# Design review: a minibinder against a DUF2007 domain-containing protein

This site asked one small protein to satisfy two kinds of chemistry. The target, a DUF2007 domain-containing protein from Eubacteriales, presented helices with aliphatic side chains set among polar ones, followed by a long, strongly acidic tail containing a phenylalanine. A binder had to cover nonpolar surface while accommodating the charges beside it.

Target sequence: MYYCTNCHRVTPERTESCPYCDKFDRLRPAEEADECRLTELDALNASVMESLLKEANVPYIARPMMGAGISAALGVTLEKFVFFVAYRDYARAQEQLEALLAPDDHAADADFADEDEESEDEDE

Starting binder: QSRLLRYWLLILRVMRLLKDNFTRRELERAVREVLAKEKLSREERRFLRAAARAAREFIGGEGKKMSEARMLLFFKRFIQRYAQ

This is the structural model for those sequences.
């Protein structure tokens, strides 16, 4: 695995230019302590990702791409977070990201109205 | 957009009442507490009840332990389908 010293991403092949940021001659073999850029997630996915990484005992940094105060004023759905992990944890972090983004195969939940028996009781 | 966020915030209020690992009964109790304590619209109450029903089926057994991470992942997917 190779580490880009410009954009902090990891790639399996050494190329003349980083495939992510296009900077020339920025790839070197990754080192265990390298702070690797994992992904960018919206607020909802970021909340779940934090819980997944904590459960897996993967140290991480999640940084807002916009200022937190500005994001709160504009609404959480506009807020995005960039996740970083040490290279030694990169493979485990990728497994959690794949689990987060995996297609949902629980189609049985689609019949919400038919299964919501308590929605008719307004006087709780 | 704002509806999706509203539902997610309600889920987080429920999850805050739970430990890292919990049972179906504990989840159902947490949902009832939010429904009792919060001033929720009819739509929000309908959502929480639907979410609790779906979560009950997802967890399955009453004594089965569920992790916070797995439950949050389930609720994220549920909200995306429910709101869209």
């Amino acid at each position: 695995m190779y580490y880009c010293t410009n954009c902090h991403r990891v790639t399996p092949e050494r190329t003349e230019s980083c495939p992510y940021c296009d900077k020339f001659d920025r790839l070197r073999p990754a080192e265990e302590a390298d702070e690797c850029r994992l992904t960018e997630l919206d607020a909802l996915n970021a909340s779940v990702m934090e819980s997944l990484l904590k459960e897996a005992n993967v140290p991480y940094i999640a940084r807002p791409m916009m200022g937190a105060g500005i994001s709160a004023a504009l609404g959480v759905t506009l807020e995005k977070f960039v996740f970083f992990v040490a290279y030694r944890d990169y493979a485990r972090a990728q497994e959690q990201l794949e689990a987060l983004l995996a297609p949902d195969d629980h189609a049985a939940d689609a019949d919400f109205a038919d299964e919501d028996e308590e929605s008719e009781d307004e006087d709780e | 957009q704002s509806r999706l966020l509203r539902y997610w915030l309600l889920i987080l209020r429920v999850m805050r009442l739970l430990k890292d690992n919990f049972t179906r009964r504990e989840l159902e109790r947490a949902v009832r507490e939010v429904l009792a304590k919060e001033k929720l619209s009819r739509e929000e109450r309908r959502f929480l009840r639907a979410a609790a029903r779906a979560a009950r089926e997802f967890i399955g057994g009453e004594g089965k332990k569920m992790s916070e991470a797995r439950m949050l992942l389930f609720f994220k997917r549920f909200i995306q389908r429910y709101a869209q």

All structures, and the consequences of every change, were computed rather than measured.

In the starting model, binder Trp8 on the first helix and Ala69, Leu73 and Lys76 on the fourth lay against the target's helices. Binder arginines and aromatic residues met the tail. Each variant was made from the working design, meaning the best binder up to that point, and compared with it.

## 1. Leu35Asn, Arg49Ser, Arg81Val

Binder Leu35, on the second helix, had no stable partner on the target. Arg49, on the third, lay against target Glu118, while Arg81, on the fourth, formed salt bridges with target Asp104 and Asp109 and touched Phe112. In predicted binding, the variant was impaired, and it was dropped. It could not be placed reliably on the target. Removing positive charge beside the acidic tail was a plausible cause, as was disturbing the fold with a polar Asn35.

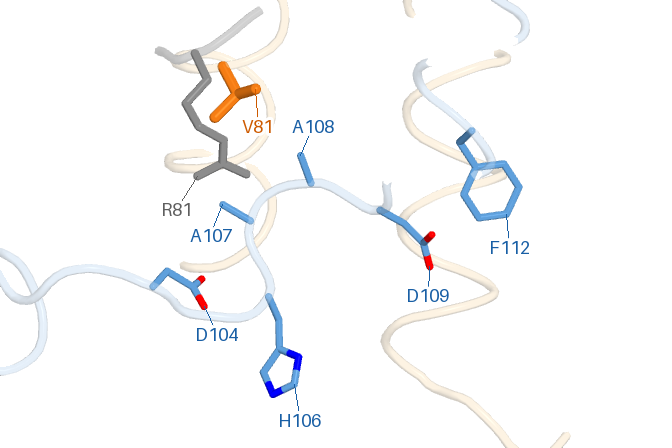
Arg81Val near target Asp104, Asp109 and Phe112, with the old side chain in gray, the new one in orange and target residues in blue. Throughout, dashed lines are the polar contacts of just the one model drawn; the text goes by what most predictions agree on, which may be fewer bonds.

## 2. Glu57Asn, Ala69Thr

Glu57, on the binder's third helix, sat near the like charge of target Asp109. Ala69 nestled against target Ser51, Leu52 and Glu55, with a backbone hydrogen bond to Ser51. Predicted affinity worsened. Thr69 kept those neighbors, but the binder shifted, its Ser67 losing a hydrogen bond to target Glu55 as Trp8 gained one to target Ser47. The branched threonine may have crowded a close fit, outweighing any relief of repulsion.

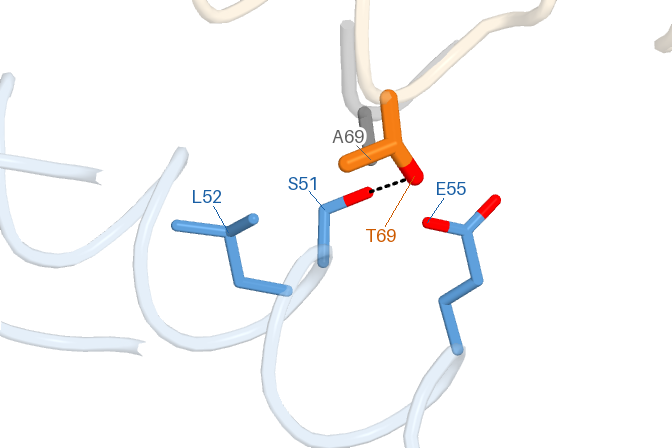
Ala69Thr beside target Ser51, Leu52 and Glu55.

## 3. Arg46Lys, Arg53Asn, Lys76Met

On the third helix, Arg46 grazed target Asp116, and Arg53 engaged target Glu117 and the Glu115 backbone. Lys76 lay across target Leu44, Val48 and Leu100, hydrogen bonding to Asn45 and the Leu100 backbone. Placed in the working design, these changes shifted computed binding very unfavorably. No dependable complex emerged. Methionine can mimic lysine's hydrocarbon stem but cannot donate its hydrogen bonds, which may have mattered alongside the loss of Arg53's salt bridge.

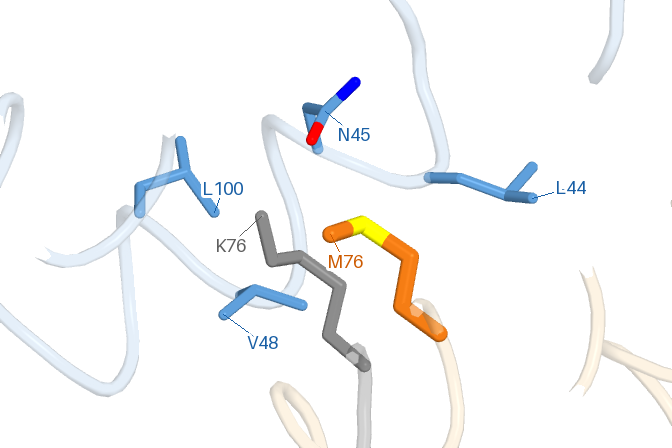
Lys76Met among target Leu44, Asn45, Val48 and Leu100.

## 4. Gln1Ser, Tyr82Trp

The binder's terminal Gln1 made no lasting contact, and Tyr82, late in the fourth helix, rested on target Phe112. The variant showed essentially unchanged predicted binding and was not adopted. Ser1 stayed free and Trp82 still met target Phe112, suggesting that the larger ring did much the same job.

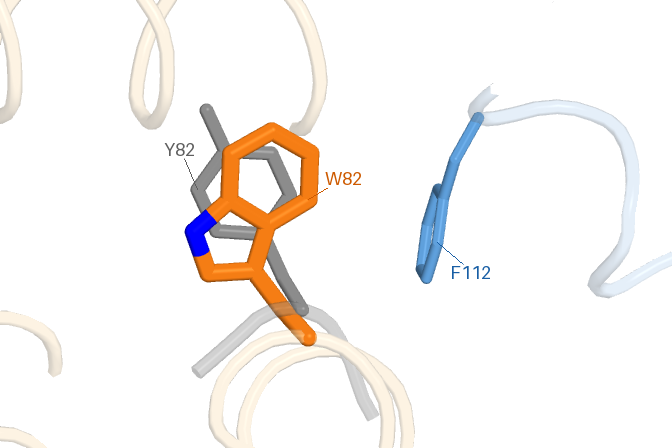
Tyr82Trp next to target Phe112.

## 5. Ala69Ser, Leu73Ile, Arg81Leu

Along the fourth helix, Ala69 faced target Ser51, Leu52 and Glu55, Leu73 covered target Val48 and Leu100, and Arg81 paired with the tail's aspartates. Against the working design, expected affinity came out far behind. The binding geometry was unresolved. An added hydroxyl, a relocated branch and a missing charge could each have contributed.

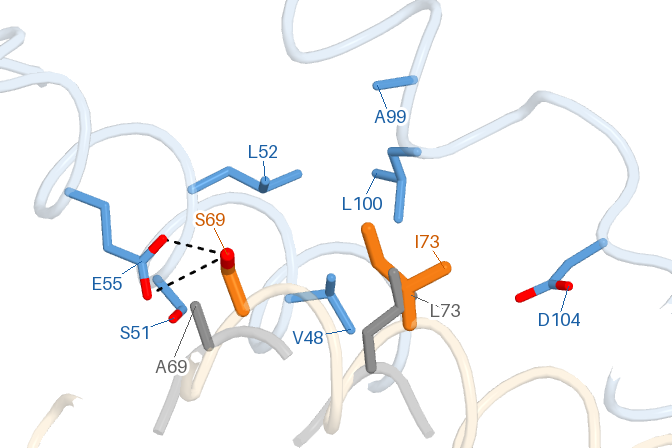
Ala69Ser and Leu73Ile with target Val48, Ser51, Leu52, Glu55 and Leu100.

## 6. Leu73Lys, Phe78Tyr

Leu73 sat on target Val48 and Leu100, while Phe78, further along the same helix, touched target Phe112. Modelled binding was impaired, and the binder's position became uncertain. Putting a charge against aliphatic side chains was the likelier cost, although the tyrosine hydroxyl was not tested separately.

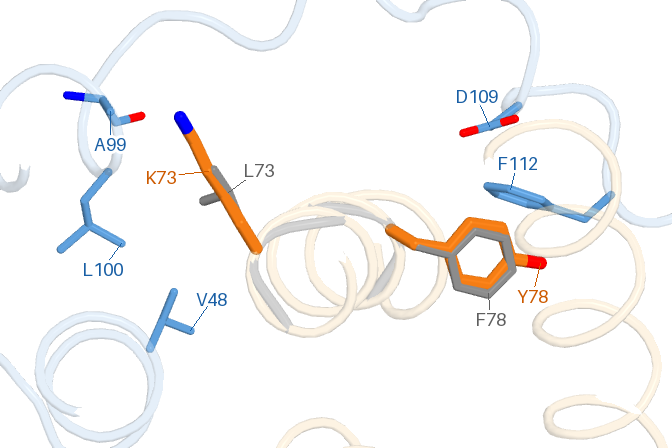
Leu73Lys and Phe78Tyr laid onto the earlier design's pose, with target Val48, Leu100 and Phe112.

## 7. Leu40Ala, Met66Thr, Arg70Lys

Leu40 and Met66 lay in binder loops and Arg70 on the fourth helix, none in steady contact with the target. Predicted affinity improved, and all three changes entered the working design. The new residues made no steady contacts either, although binder Leu5 now reached target Thr77. The contacts did not clearly explain the gain.

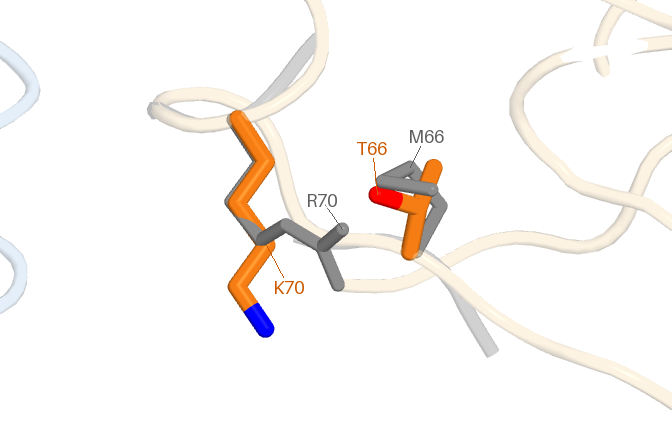
Arg70Lys and Met66Thr, with no target residue close enough to be drawn.

## 8. Glu68Arg, Ala69Gly

At the start of the fourth helix, Glu68 hydrogen bonded to target Ser51, and Ala69 fitted against target Ser51, Leu52 and Glu55. The pair shifted predicted binding unfavorably. Both new residues made backbone hydrogen bonds to target Glu55, and Arg68 leaned on target Ser51, but the alanine's packing was gone. Glycine lacks the methyl group and favors helices less, either of which might have hurt.

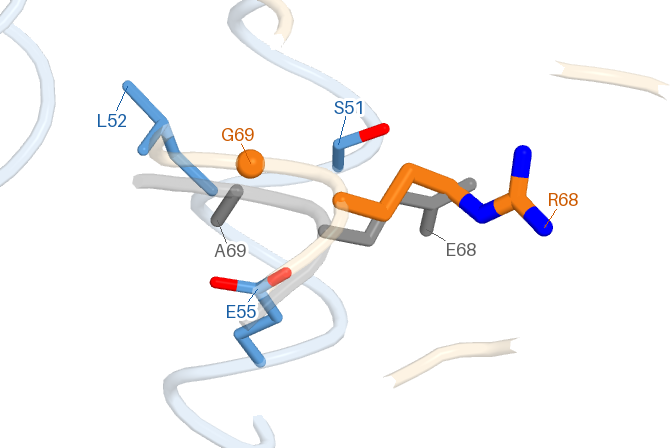
Ala69Gly and Glu68Arg facing target Ser51, Leu52 and Glu55.

## 9. Arg46Gly, Leu73Phe

Arg46 only brushed target Glu117, whereas Leu73 was seated on target Val48 and Leu100. The variant showed much poorer predicted binding. Phe73 kept those partners and added target Ala99, but the binder moved. Its Arg77 exchanged a hydrogen bond to the target's Ala99 backbone for a salt bridge with Asp104, and its Leu4 settled on target Leu44. Despite these new contacts, the ring was probably too bulky, and Gly46 may also have weakened its helix.

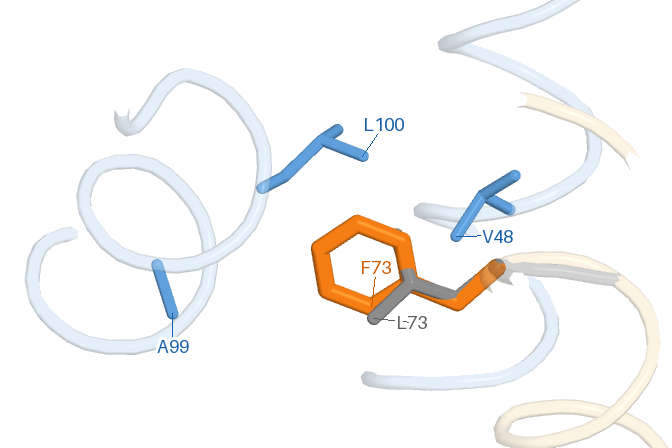
Leu73Phe with target Val48, Ala99 and Leu100, the old binder laid onto the new pose.

## 10. Leu4Ala, Leu72Phe

Leu4, on the first helix, lightly touched target Leu44, and Leu72, on the fourth, pressed against target Val48. Computed affinity came out far behind that of the working design, with no trustworthy placement. A rigid ring may not have fitted against the target helix, or trimming Leu4 may have loosened nearby packing.

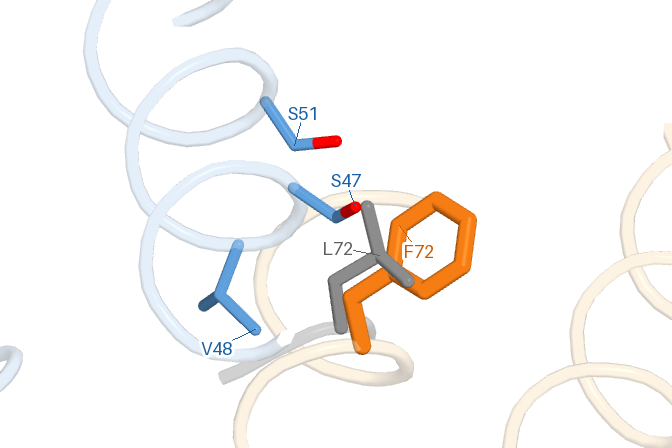
Leu72Phe near target Ser47, Val48 and Ser51.

## 11. Leu5Phe, Arg77Tyr

Binder Leu5, on the first helix, touched target Thr77. Binder Arg77, on the fourth, hydrogen bonded to the target's Ala99 backbone and lay against Asp104. Binding was predicted to be impaired. Phe5 added target Val76, Tyr77 bonded to the target backbone at Leu100 and Ala102, and binder Phe58 met target His106. However, binder Arg81 lost its salt bridge to target Asp104, so poorer charge pairing may have outweighed the additions.

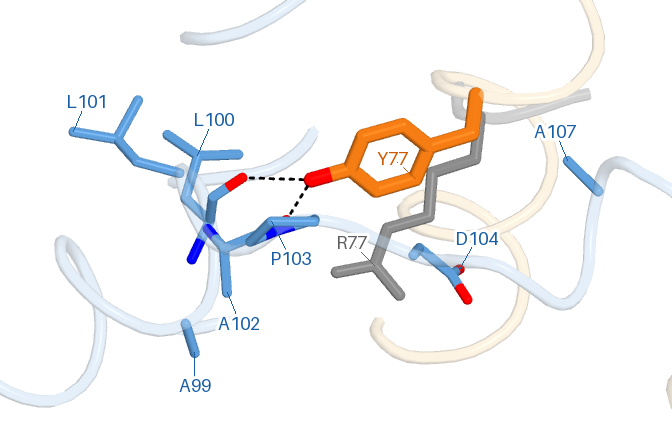
Arg77Tyr alongside target Ala99, Leu100, Ala102 and Asp104.

## 12. Arg42Lys, Glu68Tyr, Ala69Gly

Arg42, on the third helix, skimmed target Glu117 and Asp121. Glu68 and Ala69 both hydrogen bonded to target Ser51, with the alanine tucked against that helix. Predicted affinity worsened sharply. Lys42 grazed target Asp121, while Tyr68 and Gly69 were left with only backbone hydrogen bonds to target Glu55. Glycine was again suspect, and the greater loss than in variant 8 might have reflected tyrosine's failure to pack against target Ser51.

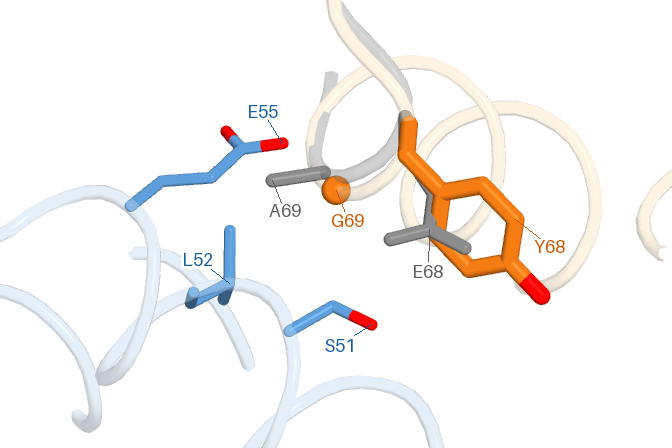
Ala69Gly and Glu68Tyr opposite target Ser51, Leu52 and Glu55.

## 13. Arg42Leu, Glu68Gly, Arg77Met

Arg42 lay at the fringe of the acidic tail, Glu68 bonded to target Ser51, and Arg77 spanned target Ala99 and Asp104. Together the changes shifted expected binding very unfavorably, leaving no reliable arrangement to inspect. Possible causes included the reduced positive charge, methionine's inability to replace arginine's hydrogen bond, and a glycine fraying the fourth helix.

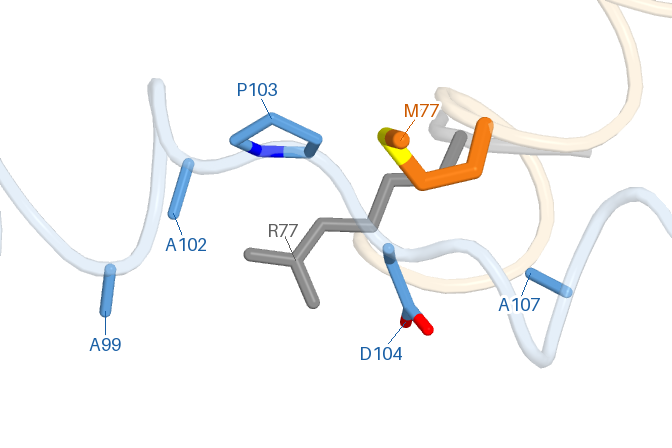
Arg77Met near target Ala99, Ala102 and Asp104.

## 14. Arg42Lys, Ala55Gly

Both positions lay on the third helix, where Arg42 made glancing contact with target Glu117 and Asp121 and Ala55 had no regular partner. The variant showed about the same computed binding and was set aside. Neither new residue engaged the target steadily. This tolerance suggested that the loss in variant 12 had come from positions 68 and 69.

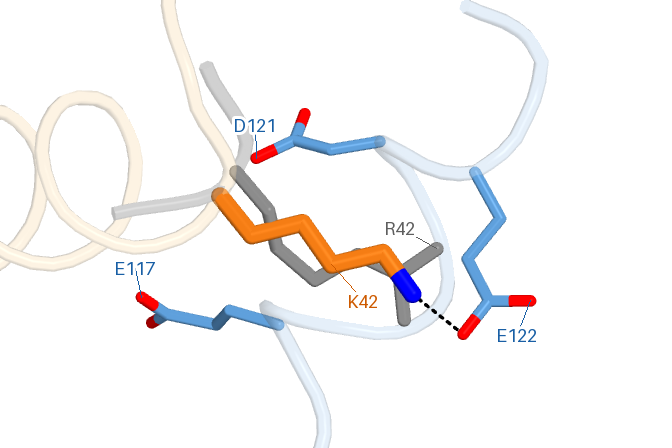
Arg42Lys with target Glu117, Asp121 and Glu122.

## 15. Leu5Tyr, Lys76Trp, Tyr82Ile

Binder Leu5 touched target Thr77, and Tyr82 touched target Phe112. Binder Lys76 combined aliphatic packing with hydrogen bonds to target Asn45 and the Leu100 backbone. Predicted affinity came out far behind, and no credible complex was obtained. Tryptophan probably could not reproduce lysine's slender stem and charged tip, though the other changes may have shared the blame.

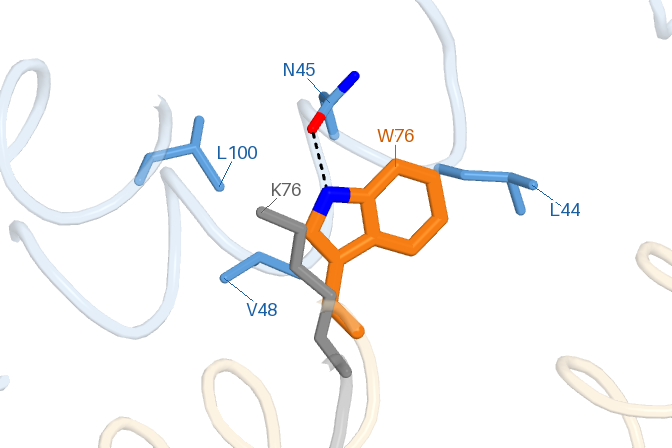
Lys76Trp among target Leu44, Asn45, Val48 and Leu100.

## 16. Leu5Val, Ser67His, Tyr82Phe

Ser67, in the loop before the fourth helix, hydrogen bonded to target Glu55, while Leu5 and Tyr82 met target Thr77 and Phe112 respectively. In modelled binding, the variant was severely impaired. Its placement was too uncertain to assign contacts. Replacing a compact hydroxyl with an imidazole seemed the most disruptive step, but its effect was not isolated.

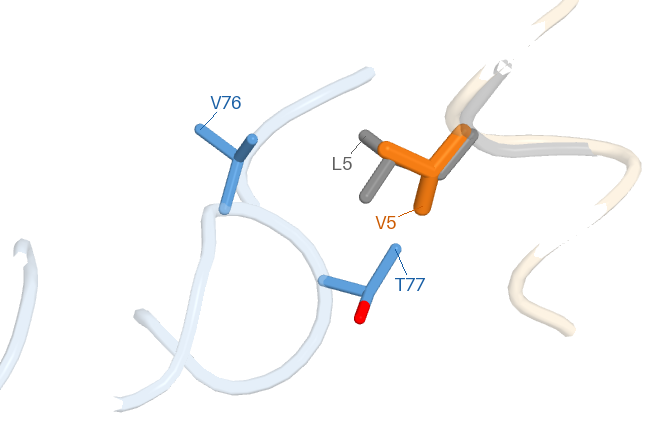
Leu5Val laid onto the earlier design's pose, beside target Val76 and Thr77.

## 17. Arg42Lys, Thr66Ile

Arg42 just reached target Glu117 and Asp121, and loop residue Thr66 had no consistent contact. Predicted affinity was roughly maintained, and the working design stood. Lys42 brushed target Glu120 and Ile66 stayed unengaged. Binder Glu68 lost its hydrogen bond to target Ser51, suggesting that this bond was dispensable.

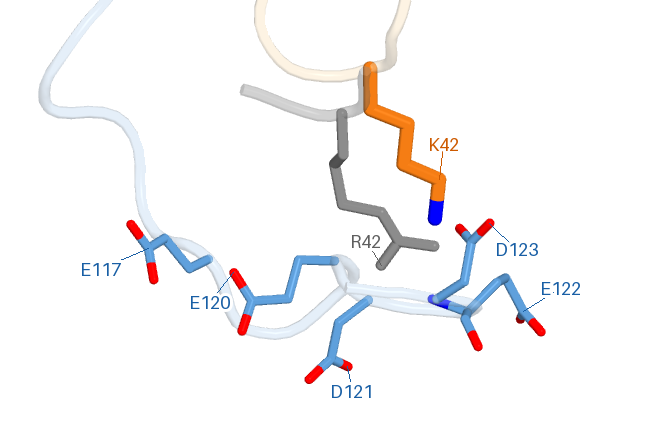
Arg42Lys near target Glu117, Glu120 and Asp121.

## 18. Asn21Arg, Leu72Met

Asn21, in a binder loop, had no steady partner, and Leu72 rested on target Val48. These changes shifted predicted binding favorably, and both were carried forward. Met72 spread across target Ser47 and Val48, although binder Glu68 and Ala69 lost their hydrogen bonds to target Ser51. Flexible methionine may have followed a surface that phenylalanine could not. Arg21 made no firm contact, but could have added general attraction to the acidic target.

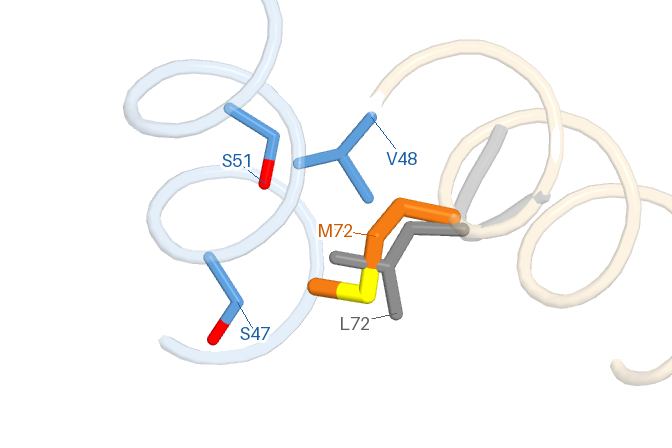
Leu72Met against target Ser47, Val48 and Ser51.

## 19. Phe58Leu, Ile79Leu

Neither Phe58 on the third helix nor Ile79 on the fourth touched the target consistently. The variant showed better predicted binding, and both changes were kept. The complex rearranged, with target Phe112 leaving binder Phe78 and Arg81 and meeting Leu58 and Ile59. Binder Lys64 reached target Ala113, Trp8 hydrogen bonded to target Ser47, Leu79 grazed target Leu44, and Leu5 released target Thr77. Repacking between the binder's helices may have offered the tail's phenylalanine a better seat.

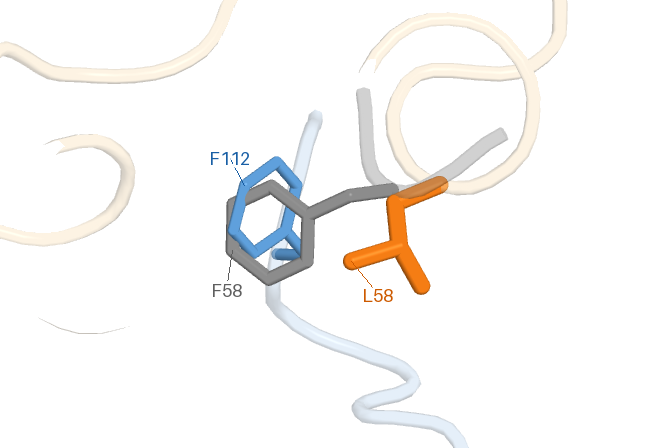
Phe58Leu with target Phe112, the old binder laid onto the new pose.

## The resulting design

Variant 19 was the best overall, with predicted binding far better than at the start. It carried Asn21Arg, Leu40Ala, Phe58Leu, Met66Thr, Arg70Lys, Leu72Met and Ile79Leu.

Final binder: QSRLLRYWLLILRVMRLLKDRFTRRELERAVREVLAKEKASREERRFLRAAARAARELIGGEGKKTSEAKMMLFFKRFLQRYAQ

Several residues that had lacked partners when introduced had them in the final model. Binder Arg21 formed a salt bridge with target Asp114, while Thr66 and Lys70 hydrogen bonded to the target backbone at Phe112 and Asp111 respectively. The bond from binder Glu68 to target Ser51 was also present again.

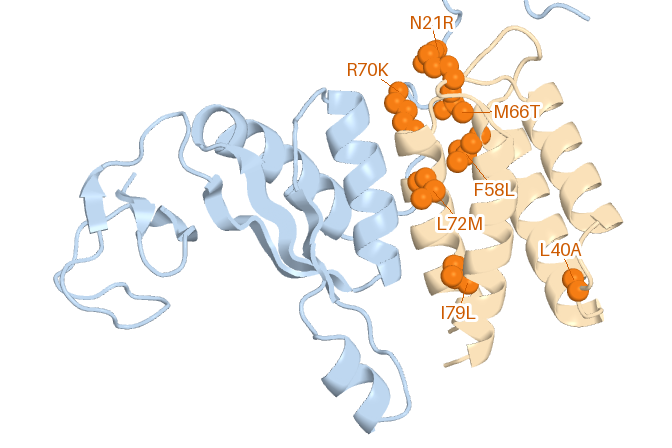
The final complex, with the target in pale blue, the binder in pale orange and side chains that differ from the start as orange spheres.

## What this target wanted from a binder

Changes always came in groups, so preferences at single positions remained inferences. Against the target's helices, the predictions favored a closely fitted fourth helix: small Ala69 against target Ser51, Leu52 and Glu55, flexible Met72 over target Ser47 and Val48, and Leu73 on target Val48 and Leu100. Binder Lys76 supplied both a nonpolar stem and a hydrogen-bonding tip. Trp8 covered target Leu44 and Val48, and Ser67 offered a hydroxyl to target Glu55.

Along the tail, the predictions favored a largely nonpolar seat for target Phe112, formed by binder Leu58, Ile59, Thr66, Lys70, Met71 and Phe74. They also favored positive charge near the aspartates, particularly binder Arg77 and Arg81 beside target Asp104. Lysine at binder position 42 and tryptophan at 82 were tolerated.

The predictions disfavored variants with glycine, serine or threonine at binder position 69, phenylalanine at 72, or isoleucine, lysine or phenylalanine at 73, as well as those that replaced Lys76, Arg77 or Arg81. Matching shape and charge appeared to count for more than adding bulk.